Interviewer: The target is an ACT domain-containing protein from Sphingomonas.

Target sequence: MRVTVTGAASTSLLLRVVNLVALHELAFATLAAELADGGMVIRLDLADGAPPAEASLEKLRALVEVATVELTAQTGR

Starting antibody Fv, numbered sequentially along each chain: VH: QVQLQHSGGGLEQPGGSLRISCAASGFSVSDFVTSWVRQAPGKGLQWVSTIFPVGSITHYADSVRGRFTVSRDTSKNMVYLQMNSLRVEDTALYYCVKLDDTEDFWGQGTLVTVSS VL: DIQMTQSPATLSVSPGETVTLSCRASQSVGSYLAWYRHKAGQAPMILVSGASYRASGAPARFSGSGYGTEFTLTITSLQSEDFAVYYCLQQGIRPRTFGQGTKVEVK

Designer: All structures here are computer models, and every binding outcome is a prediction drawn from them, not a measurement.

Interviewer: The first trial combines VH V33G with VL Q91N/G92L/R94T. What happens?

Designer: Predicted binding is greatly reduced. In the starting design, VH Val33 rests against target Ala8, VL Gln91 and Gly92 hydrogen-bond to target Arg16 through backbone, and VL Arg94 engages target Arg61 and Ala62. The variant has no reliable placement on the target, so I can't describe new contacts or single out a mutation.

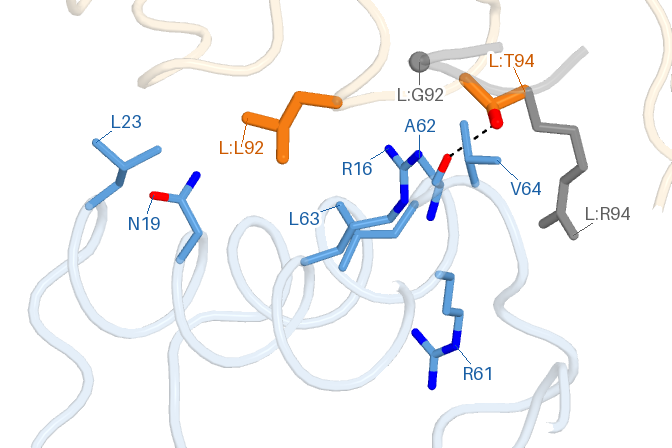
VL R94T and G92L near target Arg16, Arg61, Ala62 and Val64, with old side chains gray, new ones orange and target residues blue. These views use one predicted model apiece and draw its polar contacts as dashes; the description keeps to bonds found in a majority of the models.

Interviewer: What about VL Y32N/Q91K/R96Y?

Designer: That is far less likely to bind, by the model, which cannot settle on a complex. VL Tyr32 originally lies against target Arg16, and VL Arg96 against target Val64. Losing the ring at VL 32 and putting a positive lysine near Arg16 could both hurt, but they aren't tested separately.

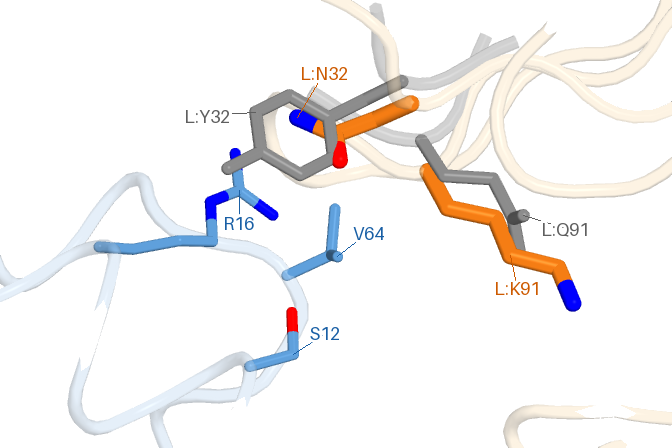
VL Q91K and Y32N, overlaid on the earlier design's pose, with target Ser12, Arg16 and Val64.

Interviewer: And VH V54A alone?

Designer: It is predicted to be very damaging. VH Val54, in CDR-H2, covers Thr6 and Gly7 on a target strand. Glycine has no side chain, so a partner must reach in to cover it. Alanine is probably too short, and the binding arrangement becomes uncertain.

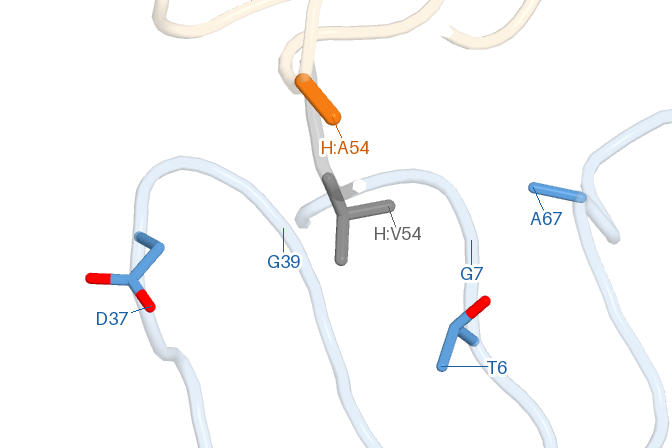
VH V54A beside target Thr6 and Gly7.

Interviewer: How does VH V54N compare with the starting design?

Designer: It is also predicted to diminish binding sharply, leaving no dependable docking. Asparagine is close to valine in size but polar. Together with alanine, this suggests that the patch at target Thr6 and Gly7 needs both bulk and nonpolar character.

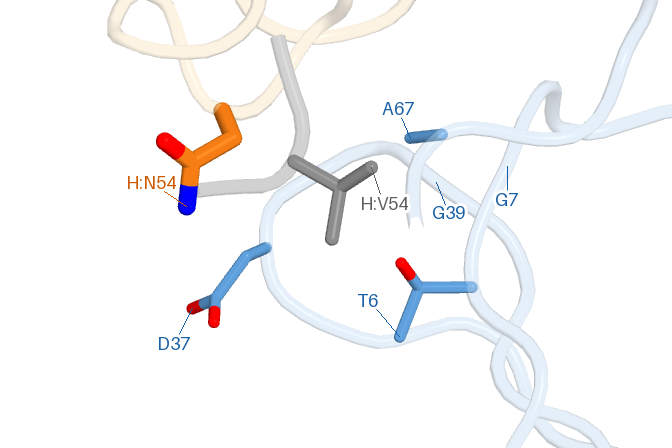
VH V54N beside target Thr6 and Gly7.

Interviewer: Next is VH F52L/I57V with VL Q91D.

Designer: Predicted binding falls steeply, and the new contacts can't be trusted. VH Phe52 normally spans target Gly7, Glu65, Val66 and Ala67, with VH Ile57 alongside on Ala67 and Thr68. Shrinking both may leave that surface poorly covered, though the new charge at VL 91 could matter too.

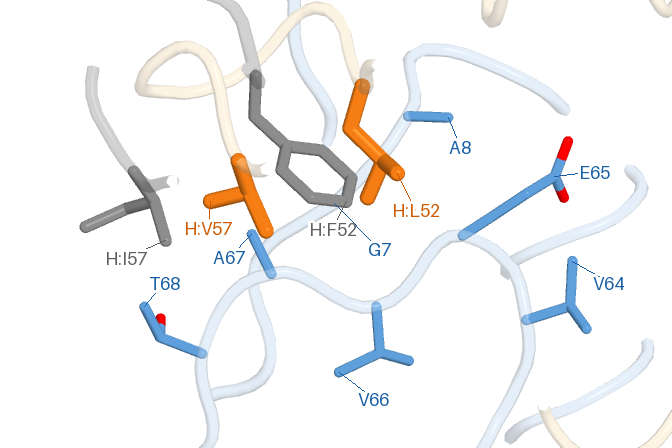
VH F52L and I57V near target Gly7 and the stretch from Val64 to Thr68.

Interviewer: What does VH V54I do?

Designer: It is predicted to be advantageous, and becomes the best design so far. Isoleucine keeps valine's contacts with target Thr6 and Gly7 and also reaches Gly39, while its backbone hydrogen-bonds to that of target Asp37. It is branched and nonpolar like valine but a carbon larger, which plausibly fills this glycine-rich patch better.

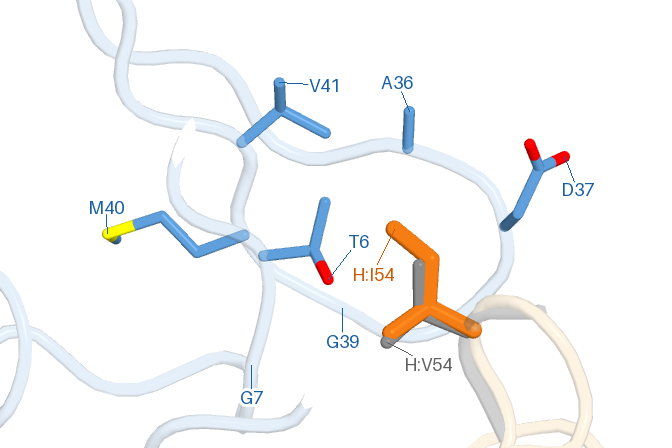
VH V54I with target Thr6, Gly7, Asp37 and Gly39.

Interviewer: With that carried forward, what about VH V33Y?

Designer: Predicted binding is reduced, so VH Val33 stays. Tyrosine keeps the contact with target Ala8 and adds packing and a hydrogen bond with Glu65. But hydrogen bonds disappear elsewhere, from VH Asp101 to target Ser10 and from VL Gly92 to target Arg16. The large ring may shift the fit enough to outweigh its local gain.

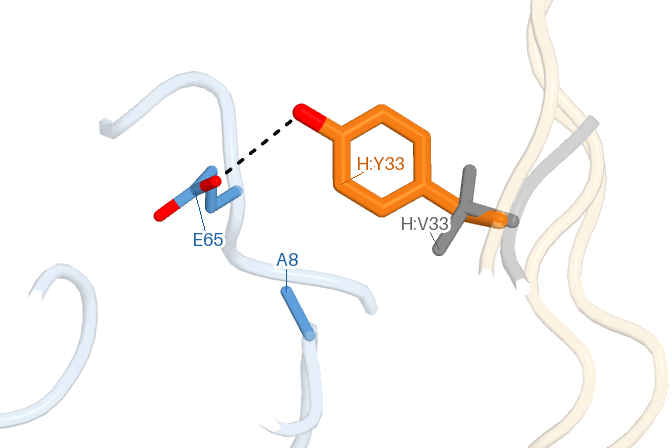
VH V33Y with target Ala8 and Glu65.

Interviewer: Now take VH I54A/I57T with VL Y32N/R94Y.

Designer: By the model, this is much less likely to bind, and no clear complex emerges. It changes residues facing target Thr6 and Gly7, Ala67 and Thr68, Arg16, and Arg61 and Ala62. Alanine at VH 54 is a suspect from its earlier solo trial, but the others may contribute.

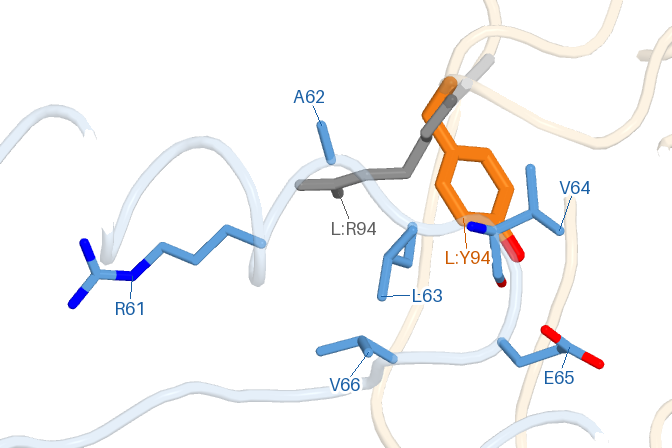
VL R94Y, overlaid on the earlier design's pose, beside target Arg61 through Val66.

Interviewer: How does VH I57V with VL Q91N/G92L fare?

Designer: Predicted binding is improved, making this the best design so far. VH Val57 still covers target Ala67 and Thr68, and VL Asn91 preserves the backbone hydrogen bond to target Arg16. VL Leu92 trades glycine's bond to Arg16 for a backbone pairing with target Val64, and neighboring VL Ile93 now touches target Ala62.

Replacing a flexible glycine may settle CDR-L3 against the target, though credit belongs to the set. All three mutations appear in earlier unfavorable combinations, so a poor group result doesn't condemn each member.

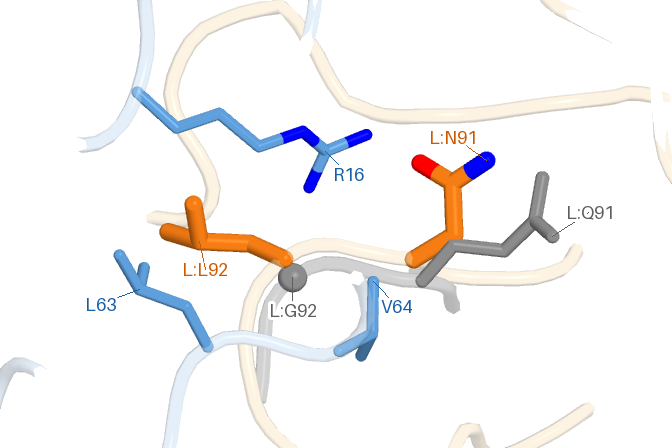
VL G92L and Q91N with target Arg16, Leu63 and Val64.

Interviewer: What does VH V33Y do on this new background?

Designer: Here it is predicted to be tolerated, with no clear gain, and isn't kept. Tyrosine again adds a hydrogen bond to target Glu65 while touching Ala8. Meanwhile VH Asp101 loses its hold on target Ser10, and VL Arg94 leaves target Val64. Gains and losses seem to cancel.

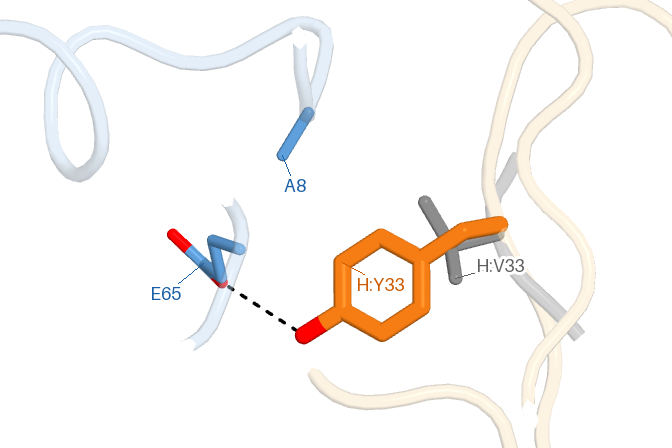
VH V33Y with target Ala8 and Glu65.

Interviewer: And VH P53K?

Designer: The model finds it far less likely to bind and cannot place it reliably. VH Pro53 sits against Gly38 in a target loop. Proline's rigid ring may also shape CDR-H2, positioning VH Phe52 and Ile54 on either side, which a long, flexible, charged lysine is unlikely to reproduce.

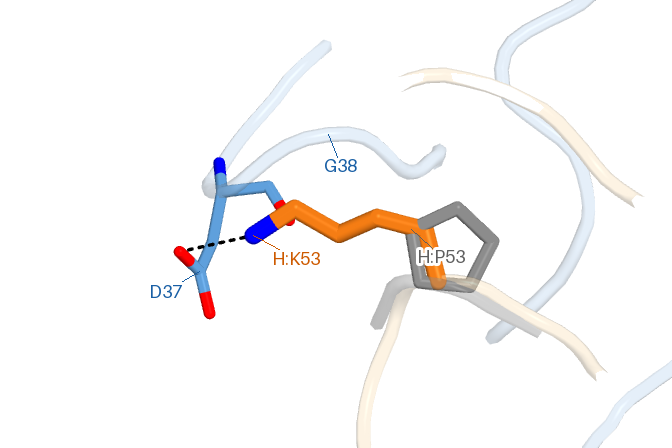
VH P53K beside target Asp37 and Gly38.

Interviewer: What comes of VH D31N/F52P with VL R96Y?

Designer: The combination is predicted to be severely damaging, with the orientation left unresolved. VH Asp31 only grazes target Gly38, so I suspect the other mutations more. Proline at VH 52 removes the ring covering target Gly7 and Glu65 through Ala67, and tyrosine at VL 96 alters the contact with target Val64.

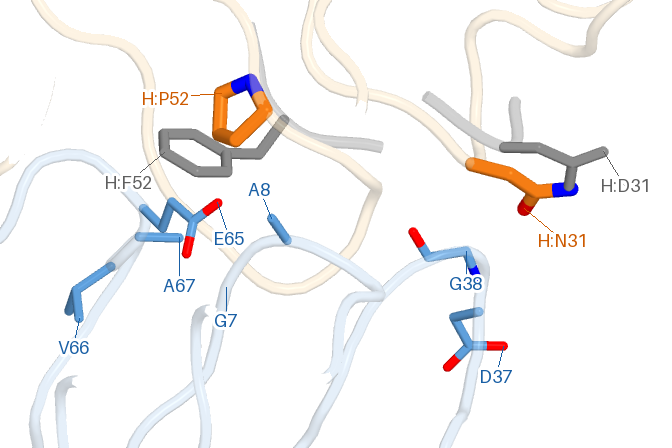
VH F52P and D31N, overlaid on the earlier design's pose, near target Gly7, Gly38 and Glu65 through Ala67.

Interviewer: Then there is VH V33S/V57M with VL N91S/R94S.

Designer: Predicted binding drops a long way, and no convincing complex forms. Serines shorten side chains at positions facing target Ala8, Arg16, and Arg61, Ala62 and Val64, while methionine puts a flexible chain by target Ala67 and Thr68. Lost packing is a plausible cause, but I can't say where it matters most.

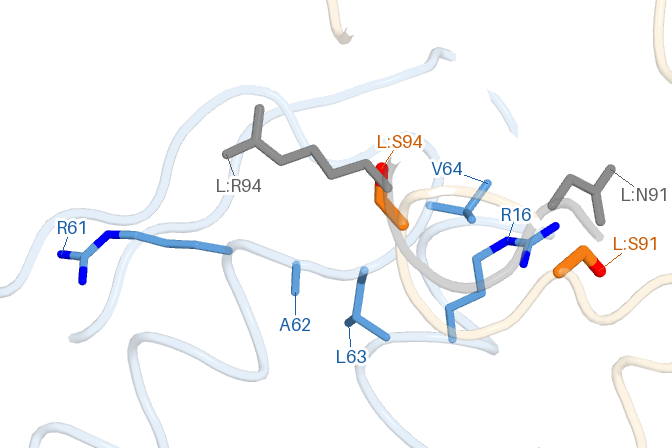
VL R94S and N91S with target Arg16 and Arg61 through Val64.

Interviewer: What about VH S28T/F52L/I54V/D100E?

Designer: These chemically mild swaps are predicted to diminish binding greatly, leaving the docking uncertain. VH Ser28 and Asp100 have no consistent target contact. VH Phe52 and Ile54 both cover target Gly7, so trimming them together may loosen that patch. Valine at VH 54 is workable in the starting design, which points more toward the lost ring, without proving it.

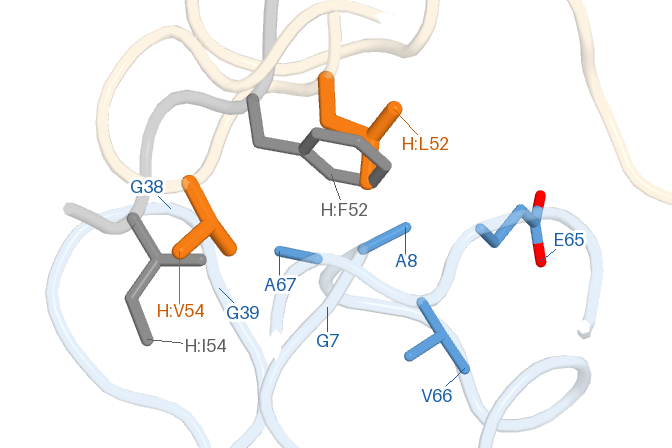
VH I54V and F52L near target Gly7, Gly39 and Glu65 through Ala67.

Interviewer: Next comes VH V29L/S56D/T102S with VL R94D.

Designer: This set is predicted to boost binding and is now the best design so far. The VH positions make no lasting target contact before or after. VL Asp94 loses arginine's hydrogen bond to the backbone of target Arg61 and its packing on Ala62, but keeps the backbone pairing with Ala62 and the contact with Val64. VL Ile93 gains target Leu63, while VH Asp101 stops packing against target Ser10.

A negative charge may suit the neighborhood of Arg61 better than a positive one, but no salt bridge appears, and the VH mutations could act indirectly. The contacts don't fully explain the gain.

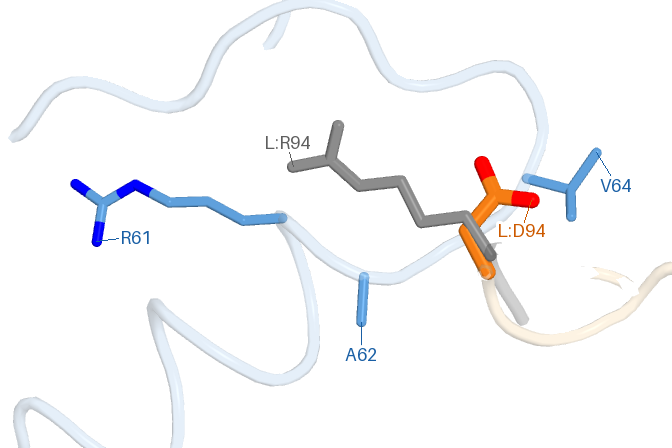
VL R94D with target Arg61, Ala62 and Val64.

Interviewer: On that design, what does VH S28T/V33G/T34M/I54V do?

Designer: Predicted binding is heavily reduced, with no trustworthy fit. Glycine removes the VH side chain touching target Ala8, and valine shortens the one reaching target Gly39, so packing probably thins on both sides of Gly7. VH Ser28 and Thr34 don't regularly touch the target, though changing them could reshape CDR-H1.

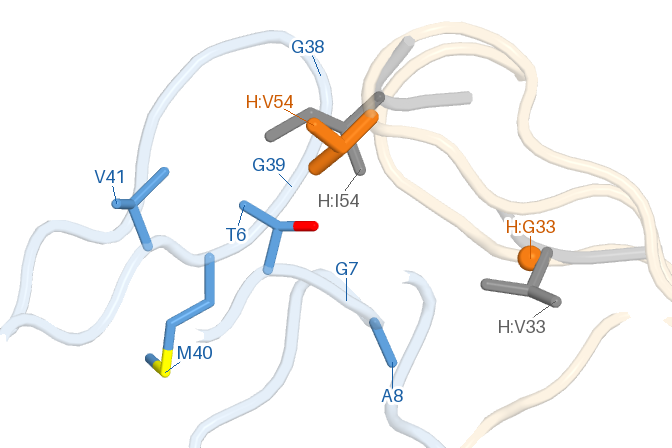
VH I54V and V33G near target Thr6, Gly7, Ala8 and Gly39.

Interviewer: And VL Y53K?

Designer: Predicted binding is essentially unchanged, and the mutation isn't carried forward. Neither tyrosine nor lysine at this CDR-L2 position engages the target consistently. The backbone hydrogen bond from VH Ile54 to target Asp37 drops out, which hints that it matters less than the isoleucine's packing.

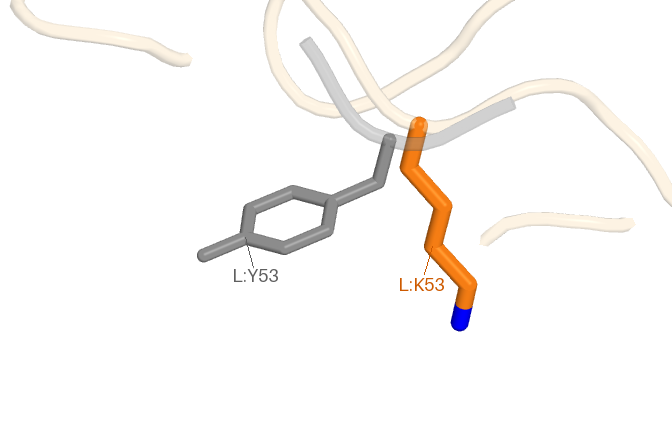
VL Y53K, with no target residue close enough to be drawn.

Interviewer: Which design is best overall?

Designer: The one carrying VH V29L/V54I/S56D/I57V/T102S and VL Q91N/G92L/R94D. It is far more likely to bind than the starting design, by the model, and its predicted interface is confident.

Final sequences: VH: QVQLQHSGGGLEQPGGSLRISCAASGFSLSDFVTSWVRQAPGKGLQWVSTIFPIGDVTHYADSVRGRFTVSRDTSKNMVYLQMNSLRVEDTALYYCVKLDDSEDFWGQGTLVTVSS VL: DIQMTQSPATLSVSPGETVTLSCRASQSVGSYLAWYRHKAGQAPMILVSGASYRASGAPARFSGSGYGTEFTLTITSLQSEDFAVYYCLQNLIDPRTFGQGTKVEVK

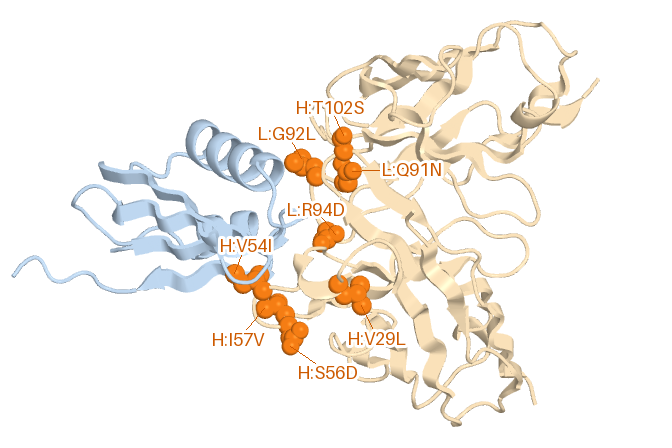
The whole final complex, with the target pale blue, the binder pale orange and side chains that differ from the start as orange spheres.

Interviewer: So what does this target want from a binder?

Designer: The predictions favor close, nonpolar coverage by CDR-H2. The clearest evidence is at VH 54, where isoleucine over target Thr6, Gly7 and Gly39 beats valine, and alanine and asparagine fare badly. They also favor keeping VH Pro53 against target Gly38 and, on evidence from combinations only, aromatic VH Phe52 across target Gly7 and Glu65 through Ala67. Valine suffices at VH 57, beside VH His59, which hydrogen-bonds to the backbone of target Ala67. Compact VH Val33 suits target Ala8, and VH Asp101 supplies a hydrogen bond to target Ser10.

In VL, the favored design runs CDR-L3 along target Ala62 to Val64, with backbone hydrogen bonds from Leu92 and Asp94 and packing from Ile93 and Arg96. VL Tyr32 and Asn91 hold target Arg16. These choices are supported as a group rather than individually.

The predictions argue against small or polar residues at VH 54, lysine at VH 53, and trimming several packing side chains at once. They also give no reward for a bulky residue that wins a hydrogen bond while costing contacts elsewhere, as tyrosine does at VH 33.